# Nanobody mutants against a DUF1569 protein

The target is a DUF1569 domain-containing protein from Chitinophaga.

Target sequence: MIALFPLSQPATLAAVLEKLQPDTTPAWGRMNAQQMIEHLDGIVRHSASDEGTEILSPEETLPKLRRWLETDKPLPKDFMNPVYKDRPPAHPDLETAIRSLHEGLAHFHQVYDLHPEHTSPHPVFGYLDYEGWLRFHQKHFRHHLTQFGLLEE

Starting nanobody, numbered sequentially along the chain: QVQLQESGGGLVQPGGSLRLSCAASGFTIEDSLVYWVRQAPGEGREWVSVISVLLEGPYYADSVKGRFTIARDNVKNTLYLLMDSLKSDDTAVYYCAALLQEGYGLRYSLHWGQGTQVTVSS

This is the structural model for those sequences.
């Protein structure tokens, strides 16, 4: 039923991530642990930025896609699975990447607290406000934390 | 190694039918947003149909609604477009496309096949 991982309290994420090791393998997909953390961090920081992105979904589908985002359905296992290209890591180790993720989330909440009217685009869902991005992040975190065995289905 | 390969185009008379196929590799059609898009000579690209698990059913542009059917074969990882009651206005190159994430972060792009020509001529 529930597809959301709560992001309002940093201690909840920290407790779950205590179990993540650099060599923890995913149940599906091809990311390693650090790549997964950096993937989450990048999207969190984008959602709080003024950076644009092209919206790739046809306009007539956007209302339905946003309505889907409001449901409790989880992301499909392979929907957001990246087409792998080798990239150097952004951080020297997993511990540093996790610290960056916590800082990214704090920044996300602060930006929208200071600018509640802010929106930024998601390439699939179009322009999202705080509630839309928070709901997406909560599904996205649950998806990847489950992928790495840190949460039960 | 994402690849999309369209086939099934050709010359057909008005009122005729065609089935287009798009064989996909390097990703799973079932879990993706996948599309048929067409481009008539001298015109921009026009979305024809889309299917995804994020949508409650397939969607069609008004110009093709009731005449075209999008379908998936998840075993063959293949997307289809069944086109009935074809009109001269349907003449175009038809592309399949998939919206996929490129690497890390919020990098997405459409991946396109090479296209297949459909010509409706009396």
């Amino acid at each position: 039923m529930i597809a959301l991982f709560p992001l309002s309290q940093p201690a909840t994420l920290a407790a779950v991530l205590e179990k993540l090791q650099p060599d923890t393998t995913p149940a599906w997909g091809r990311m390693n642990a650090q790549q997964m953390i950096e993937h989450l961090d990048g999207i969190v920081r984008h959602s709080a930025s003024d950076e644009g992105t092209e919206i790739l979904s046809p306009e007539e589908t956007l209302p339905k896609l946003r309505r889907w985002l409001e449901t409790d359905k989880p992301l499909p296992k392979d929907f957001m699975n990246p087409v792998y290209k080798d990239r150097p890591p952004a951080h020297p180790d997993l511990e540093t990447a996790i610290r960056s993720l916590h800082e990214g989330l704090a920044h996300f909440h602060q930006v929208y607290d200071l600018h509640p009217e802010h929106t930024s685009p998601h390439p699939v869902f179009g322009y999202l406000d705080y509630e839309g991005w928070l709901r997406f992040h909560q599904k996205h975190f649950r998806h990847h934390l489950t992928q790495f065995g840190l949460l039960e289905e | 190694q994402v690849q999309l390969q369209e086939s099934g185009g050709g010359l057909v008379q008005p009122g005729g039918s065609l089935r287009l196929s798009c064989a996909a590799s390097g990703f799973t059609i079932e879990d993706s947003l996948v599309y048929w898009v067409r481009q008539a000579p001298g015109e921009g690209r026009e979305w024809v149909s889309v299917i995804s698990v994020l949508l409650e059913g397939p969607y069609y542009a008004d110009s093709v609604k009731g005449r075209f059917t999008i379908a998936r074969d998840n075993v063959k990882n293949t997307l289809y477009l069944l086109m009935d009651s074809l009109k001269s206005d349907d003449t175009a190159v038809y592309y399949c496309a998939a919206l996929l994430q490129e690497g890390y972060g919020l990098r997405y792009s459409l991946h396109w096949g090479q296209g297949t020509q459909v010509t409706v001529s009396s």

All structures, and all gains or losses of binding, are computed rather than measured.

## 1. L99W

Problem: True or false: L99W in CDR3 is predicted to cost the binder some binding.

Solution: True, predicted binding drops, and leucine stays. Tryptophan keeps the contact with target L56 and adds M80, but binder Y108 loses target H122 and V124. The larger ring may displace a useful neighbour.

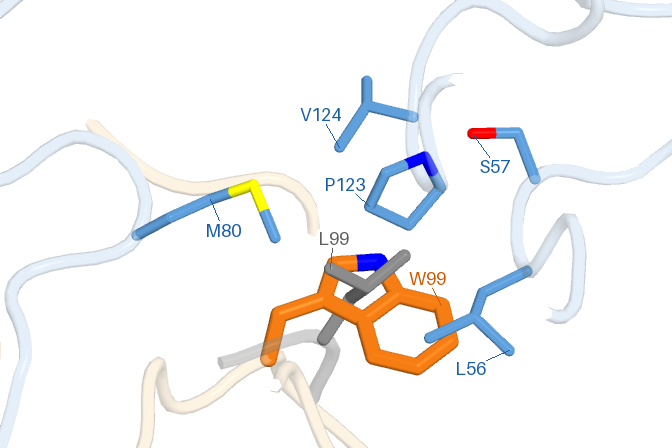
L99W near target L56 and M80, with the old side chain gray, the new orange and target residues blue. Throughout, dashed lines are the polar contacts of just the one model drawn; only those that persist from model to model count as bonds in the text.

## 2. L106F

Problem: Can you tell whether L106F in CDR3 improves or worsens predicted binding?

Solution: Neither; it looks neutral and is not kept. Like leucine, phenylalanine rests against target I43, H46, H122 and P123. It also reaches W133, without evident benefit.

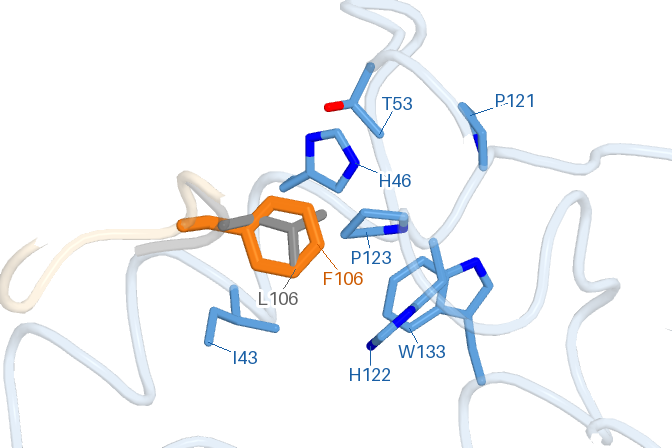
L106F among target I43, H46, H122, P123 and W133.

## 3. L55K

Problem: Does L55K in CDR2 weaken or strengthen the binder's modelled grip?

Solution: It weakens it, so leucine stays. Leucine lies against target T61, K64 and L65, whereas lysine touches P76 in a shifted pose. A positive charge probably suits neither the target's K64 nor its nonpolar L65.

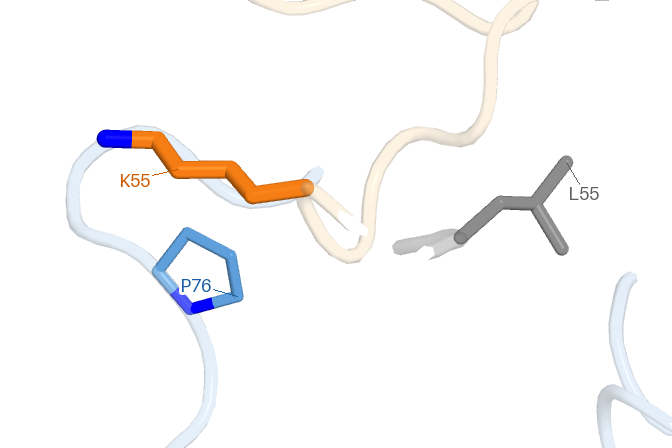
L55K near target P76, with the old binder overlaid on the new pose.

## 4. G103F

Problem: True or false: G103F in CDR3 lowers predicted binding.

Solution: False; predicted binding is retained, though the edit is not adopted. The backbone hydrogen bond to target V83 survives, and the ring meets M31 and Y84. Binder Q101 loses target P82, perhaps offsetting those additions.

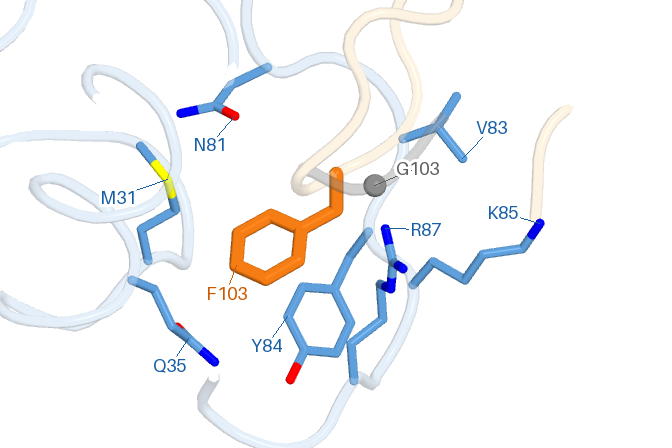
G103F beside target M31, V83 and Y84.

## 5. G103W

Problem: Does G103W improve or worsen computed binding?

Solution: Neither, and glycine stays. Tryptophan also reaches target M31 and Y84, while its backbone hydrogen bond switches from V83 to H39. The position appears to accept large rings without profiting from them.

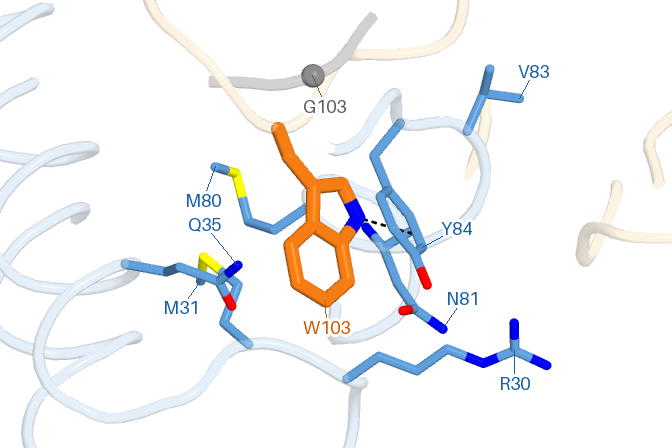
G103W beside target M31, V83 and Y84.

## 6. R107W

Problem: Would you expect R107W in CDR3 to loosen or tighten the grip?

Solution: Neither; the modelled grip is essentially unchanged, and arginine remains. Arginine has no consistent partner, while tryptophan lies against target H46, T53 and P123. This extra contact seems to add little.

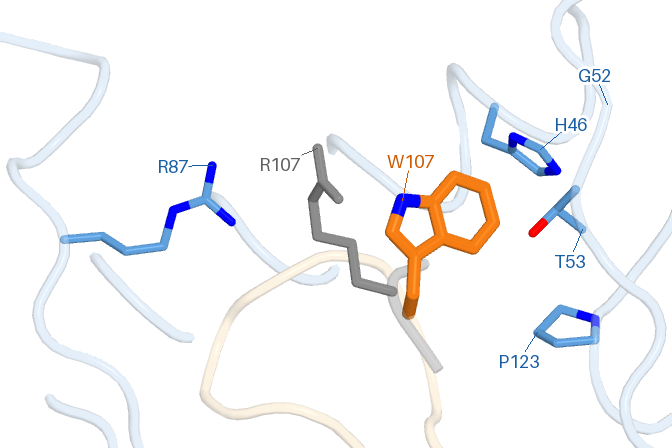
R107W with target H46, T53 and P123.

## 7. R107Y

Problem: True or false: R107Y is expected to sacrifice some binding.

Solution: False; predicted binding holds level, and the mutant is set aside. Like arginine, tyrosine finds no lasting partner. A new salt bridge between binder E102 and target K85 brings no apparent advantage.

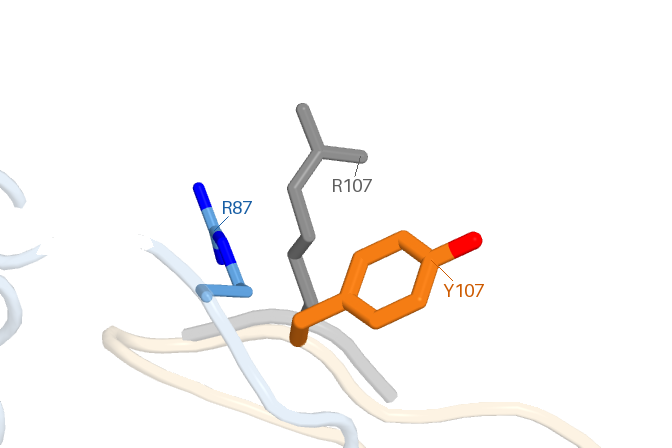
R107Y near target R87.

## 8. Y108E

Problem: Can you tell whether Y108E in CDR3 helps or harms predicted binding?

Solution: It harms it, so tyrosine stays. The ring sits against target M80, H122, P123 and V124, and glutamate holds none of these contacts. A smaller, charged side chain is probably a poor match for this largely nonpolar patch.

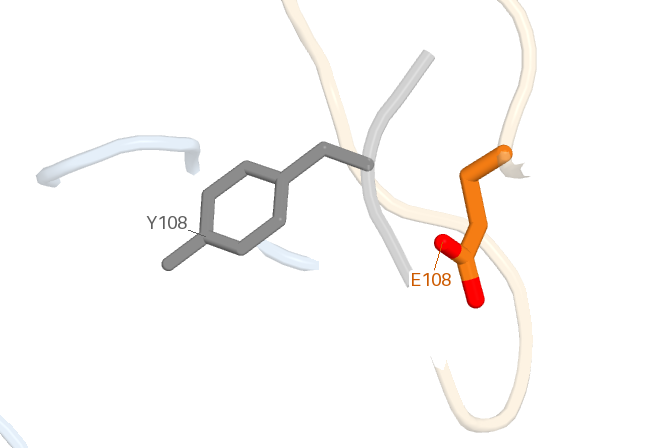
Y108E, with the old binder overlaid on the new pose and no target residue near enough to draw.

## 9. L54S

Problem: Does L54S in CDR2 strengthen or weaken the computed grip?

Solution: It weakens it and is discarded. Leucine nestles among target L65, W68, P76 and F79. Serine touches only W68, adding a backbone hydrogen bond that apparently cannot replace the lost hydrophobic packing.

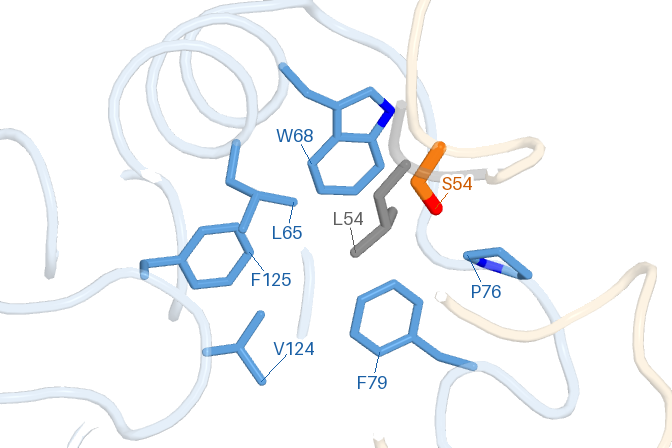
L54S among target L65, W68, P76 and F79.

## 10. L110F

Problem: True or false: L110F in CDR3 costs the binder some predicted binding.

Solution: False; it gains predicted binding, and this mutant becomes the best design so far. Both side chains only graze target L56, so the contacts do not explain the gain.

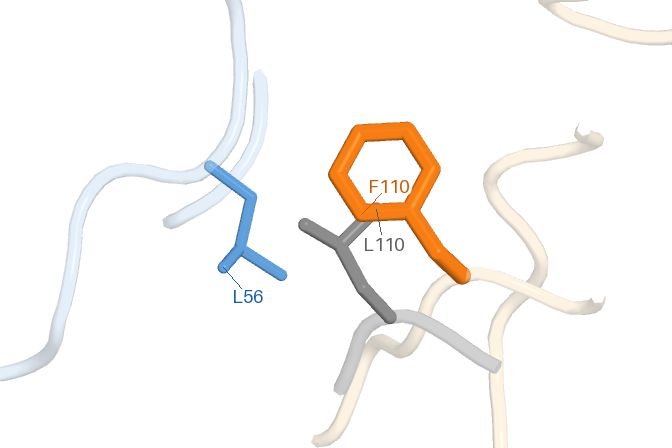
L110F near target L56.

## 11. L106V

Problem: With L110F in place, does L106V improve or worsen modelled binding?

Solution: Neither; it looks neutral, and leucine stays. The shorter valine loses target I43 but still meets H46, H122 and P123. The site seems to tolerate hydrophobic side chains of several sizes.

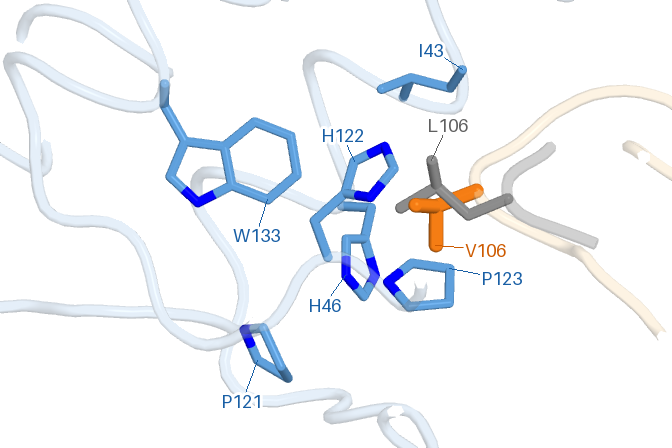
L106V among target I43, H46, H122 and P123.

## 12. S109K

Problem: Would you expect S109K in CDR3 to weaken or strengthen the grip?

Solution: It strengthens the predicted grip and joins L110F in the best design so far. Lysine, like serine, merely brushes target L56. Elsewhere, binder L54 reaches target F125, and binder Y104 and G105 gain hydrogen bonds to target R87 and Y84, respectively. The benefit may be indirect, through the way CDR3 settles.

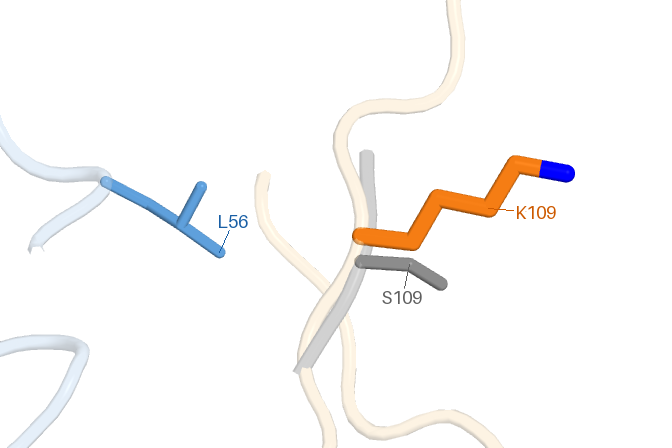
S109K near target L56.

## 13. S32H

Problem: True or false: S32H in CDR1 reduces computed binding.

Solution: False; computed binding rises, making S32H/S109K/L110F the best design so far. Serine has no stable contact, whereas histidine leans on target D78 and hydrogen-bonds to its backbone. Binder D31 gains a bond to that backbone too. Histidine's longer polar side chain plausibly helps anchor CDR1.

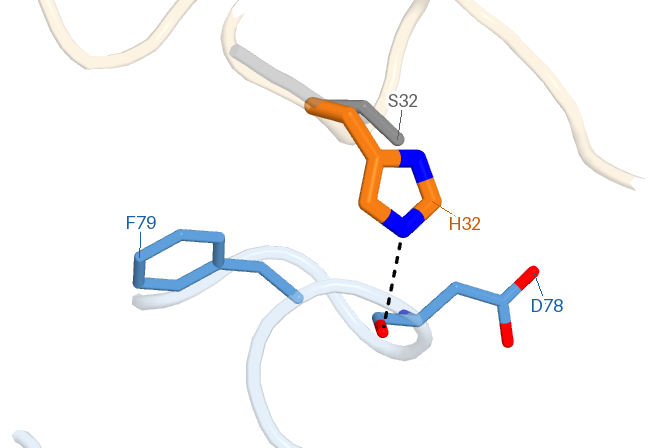
S32H beside target D78 and F79.

## 14. Y59W

Problem: Can you tell whether Y59W in CDR2 improves or worsens predicted binding?

Solution: Neither, so tyrosine stays. Both rings lie against target E60, T61 and K64, and the larger one finds no additional partner on this helix.

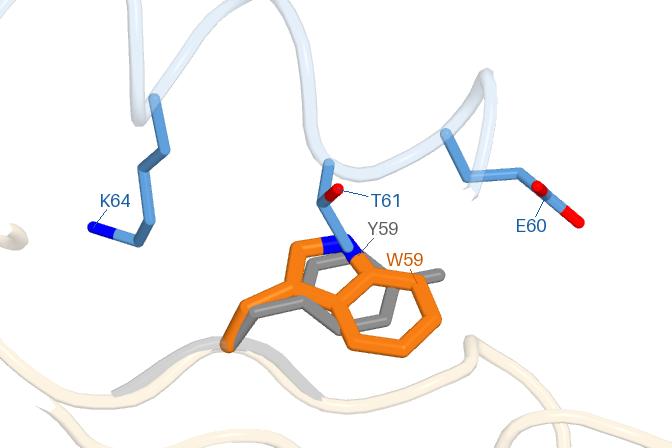
Y59W against target E60, T61 and K64.

## 15. H32M

Problem: Does H32M loosen or tighten the modelled grip?

Solution: It loosens it greatly, and histidine is retained. Methionine touches target D78 and F79, but its side chain cannot donate a hydrogen bond to the D78 backbone. Binder V53 also loses its backbone bond to target W68. These losses probably outweigh new bonds between binder T28 and target D78.

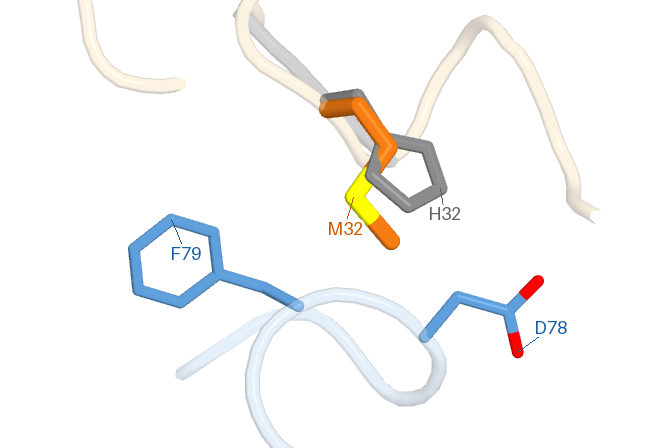
H32M beside target D78 and F79.

## 16. Y59H

Problem: True or false: Y59H is predicted to give up some binding.

Solution: False; predicted binding is preserved, though the edit is not carried forward. Histidine keeps tyrosine's contacts with target E60, T61 and K64, suggesting that various aromatic rings serve here.

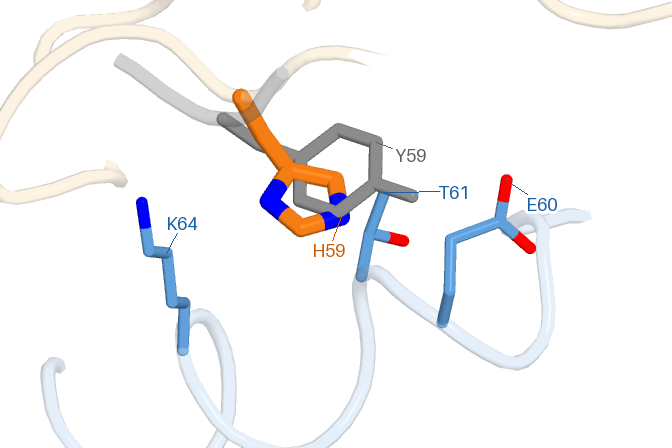
Y59H against target E60, T61 and K64.

## 17. L106R

Problem: Does L106R improve or worsen computed binding?

Solution: It worsens it sharply, so leucine stays. Arginine keeps target I43, reaches H46 and forms a salt bridge with E51, but leaves H122 and P123. Leucine, phenylalanine and valine all touch that pair, so nonpolar packing there seems worth more than the salt bridge.

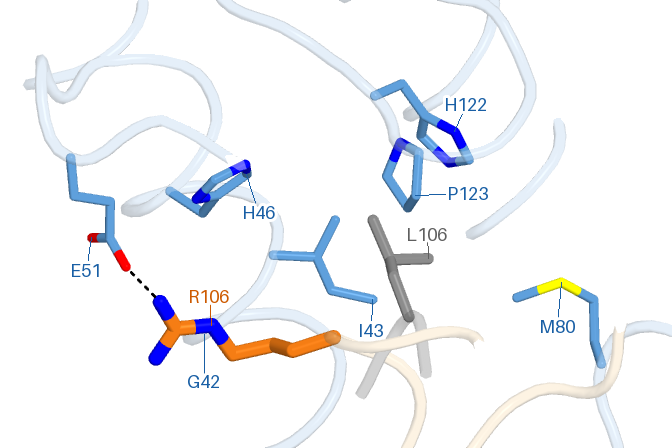
L106R among target I43, H46, E51, H122 and P123.

## 18. G57L

Problem: Would you expect G57L in CDR2 to weaken or strengthen the grip?

Solution: Neither; the predicted grip hardly changes, and glycine remains. Both residues only skim target K64, so the added side chain seems to have little to hold.

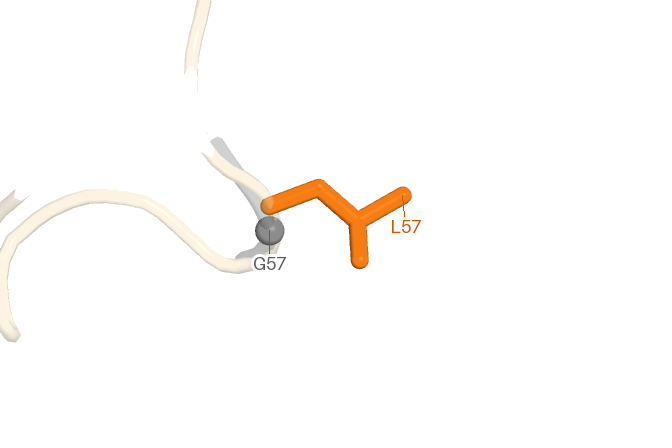
G57L, with no target residue near enough to draw.

## What this target wants from a binder

The best design overall is S32H/S109K/L110F. It is predicted to bind far better than the start, and its interface is modelled with confidence.

Final sequence: QVQLQESGGGLVQPGGSLRLSCAASGFTIEDHLVYWVRQAPGEGREWVSVISVLLEGPYYADSVKGRFTIARDNVKNTLYLLMDSLKSDDTAVYYCAALLQEGYGLRYKFHWGQGTQVTVSS

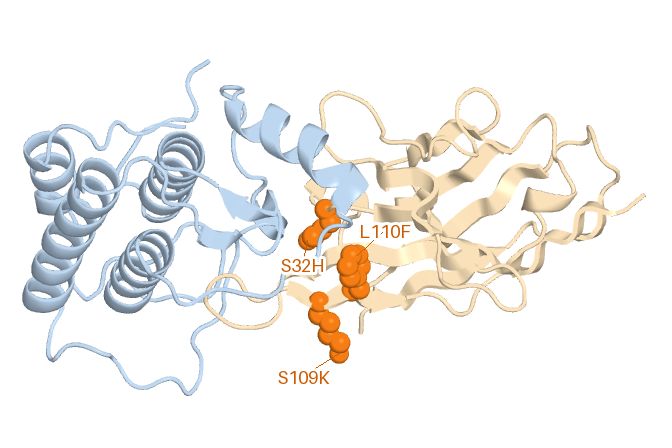
The final complex, with the target pale blue, the binder pale orange and the S32H/S109K/L110F side chains as orange spheres.

The predictions favor hydrophobic side chains at binder position 54, against target W68 and F79; at 55, against target K64 and L65; and at 106, against target H122 and P123. They also favor tyrosine at binder position 108, which meets target F79 and V124 in the final design, and histidine at 32, which hydrogen-bonds to the backbone of target D78. Binder K109 and F110 are preferred too, although their direct contacts do not show why.

Binder position 59 accepts each aromatic ring tried, while extra bulk at 57, 103 and 107 brings no predicted gain. The edits to avoid, by these predictions, are charged replacements at 55, 106 and 108, a small polar residue at 54, tryptophan at 99 and methionine at 32.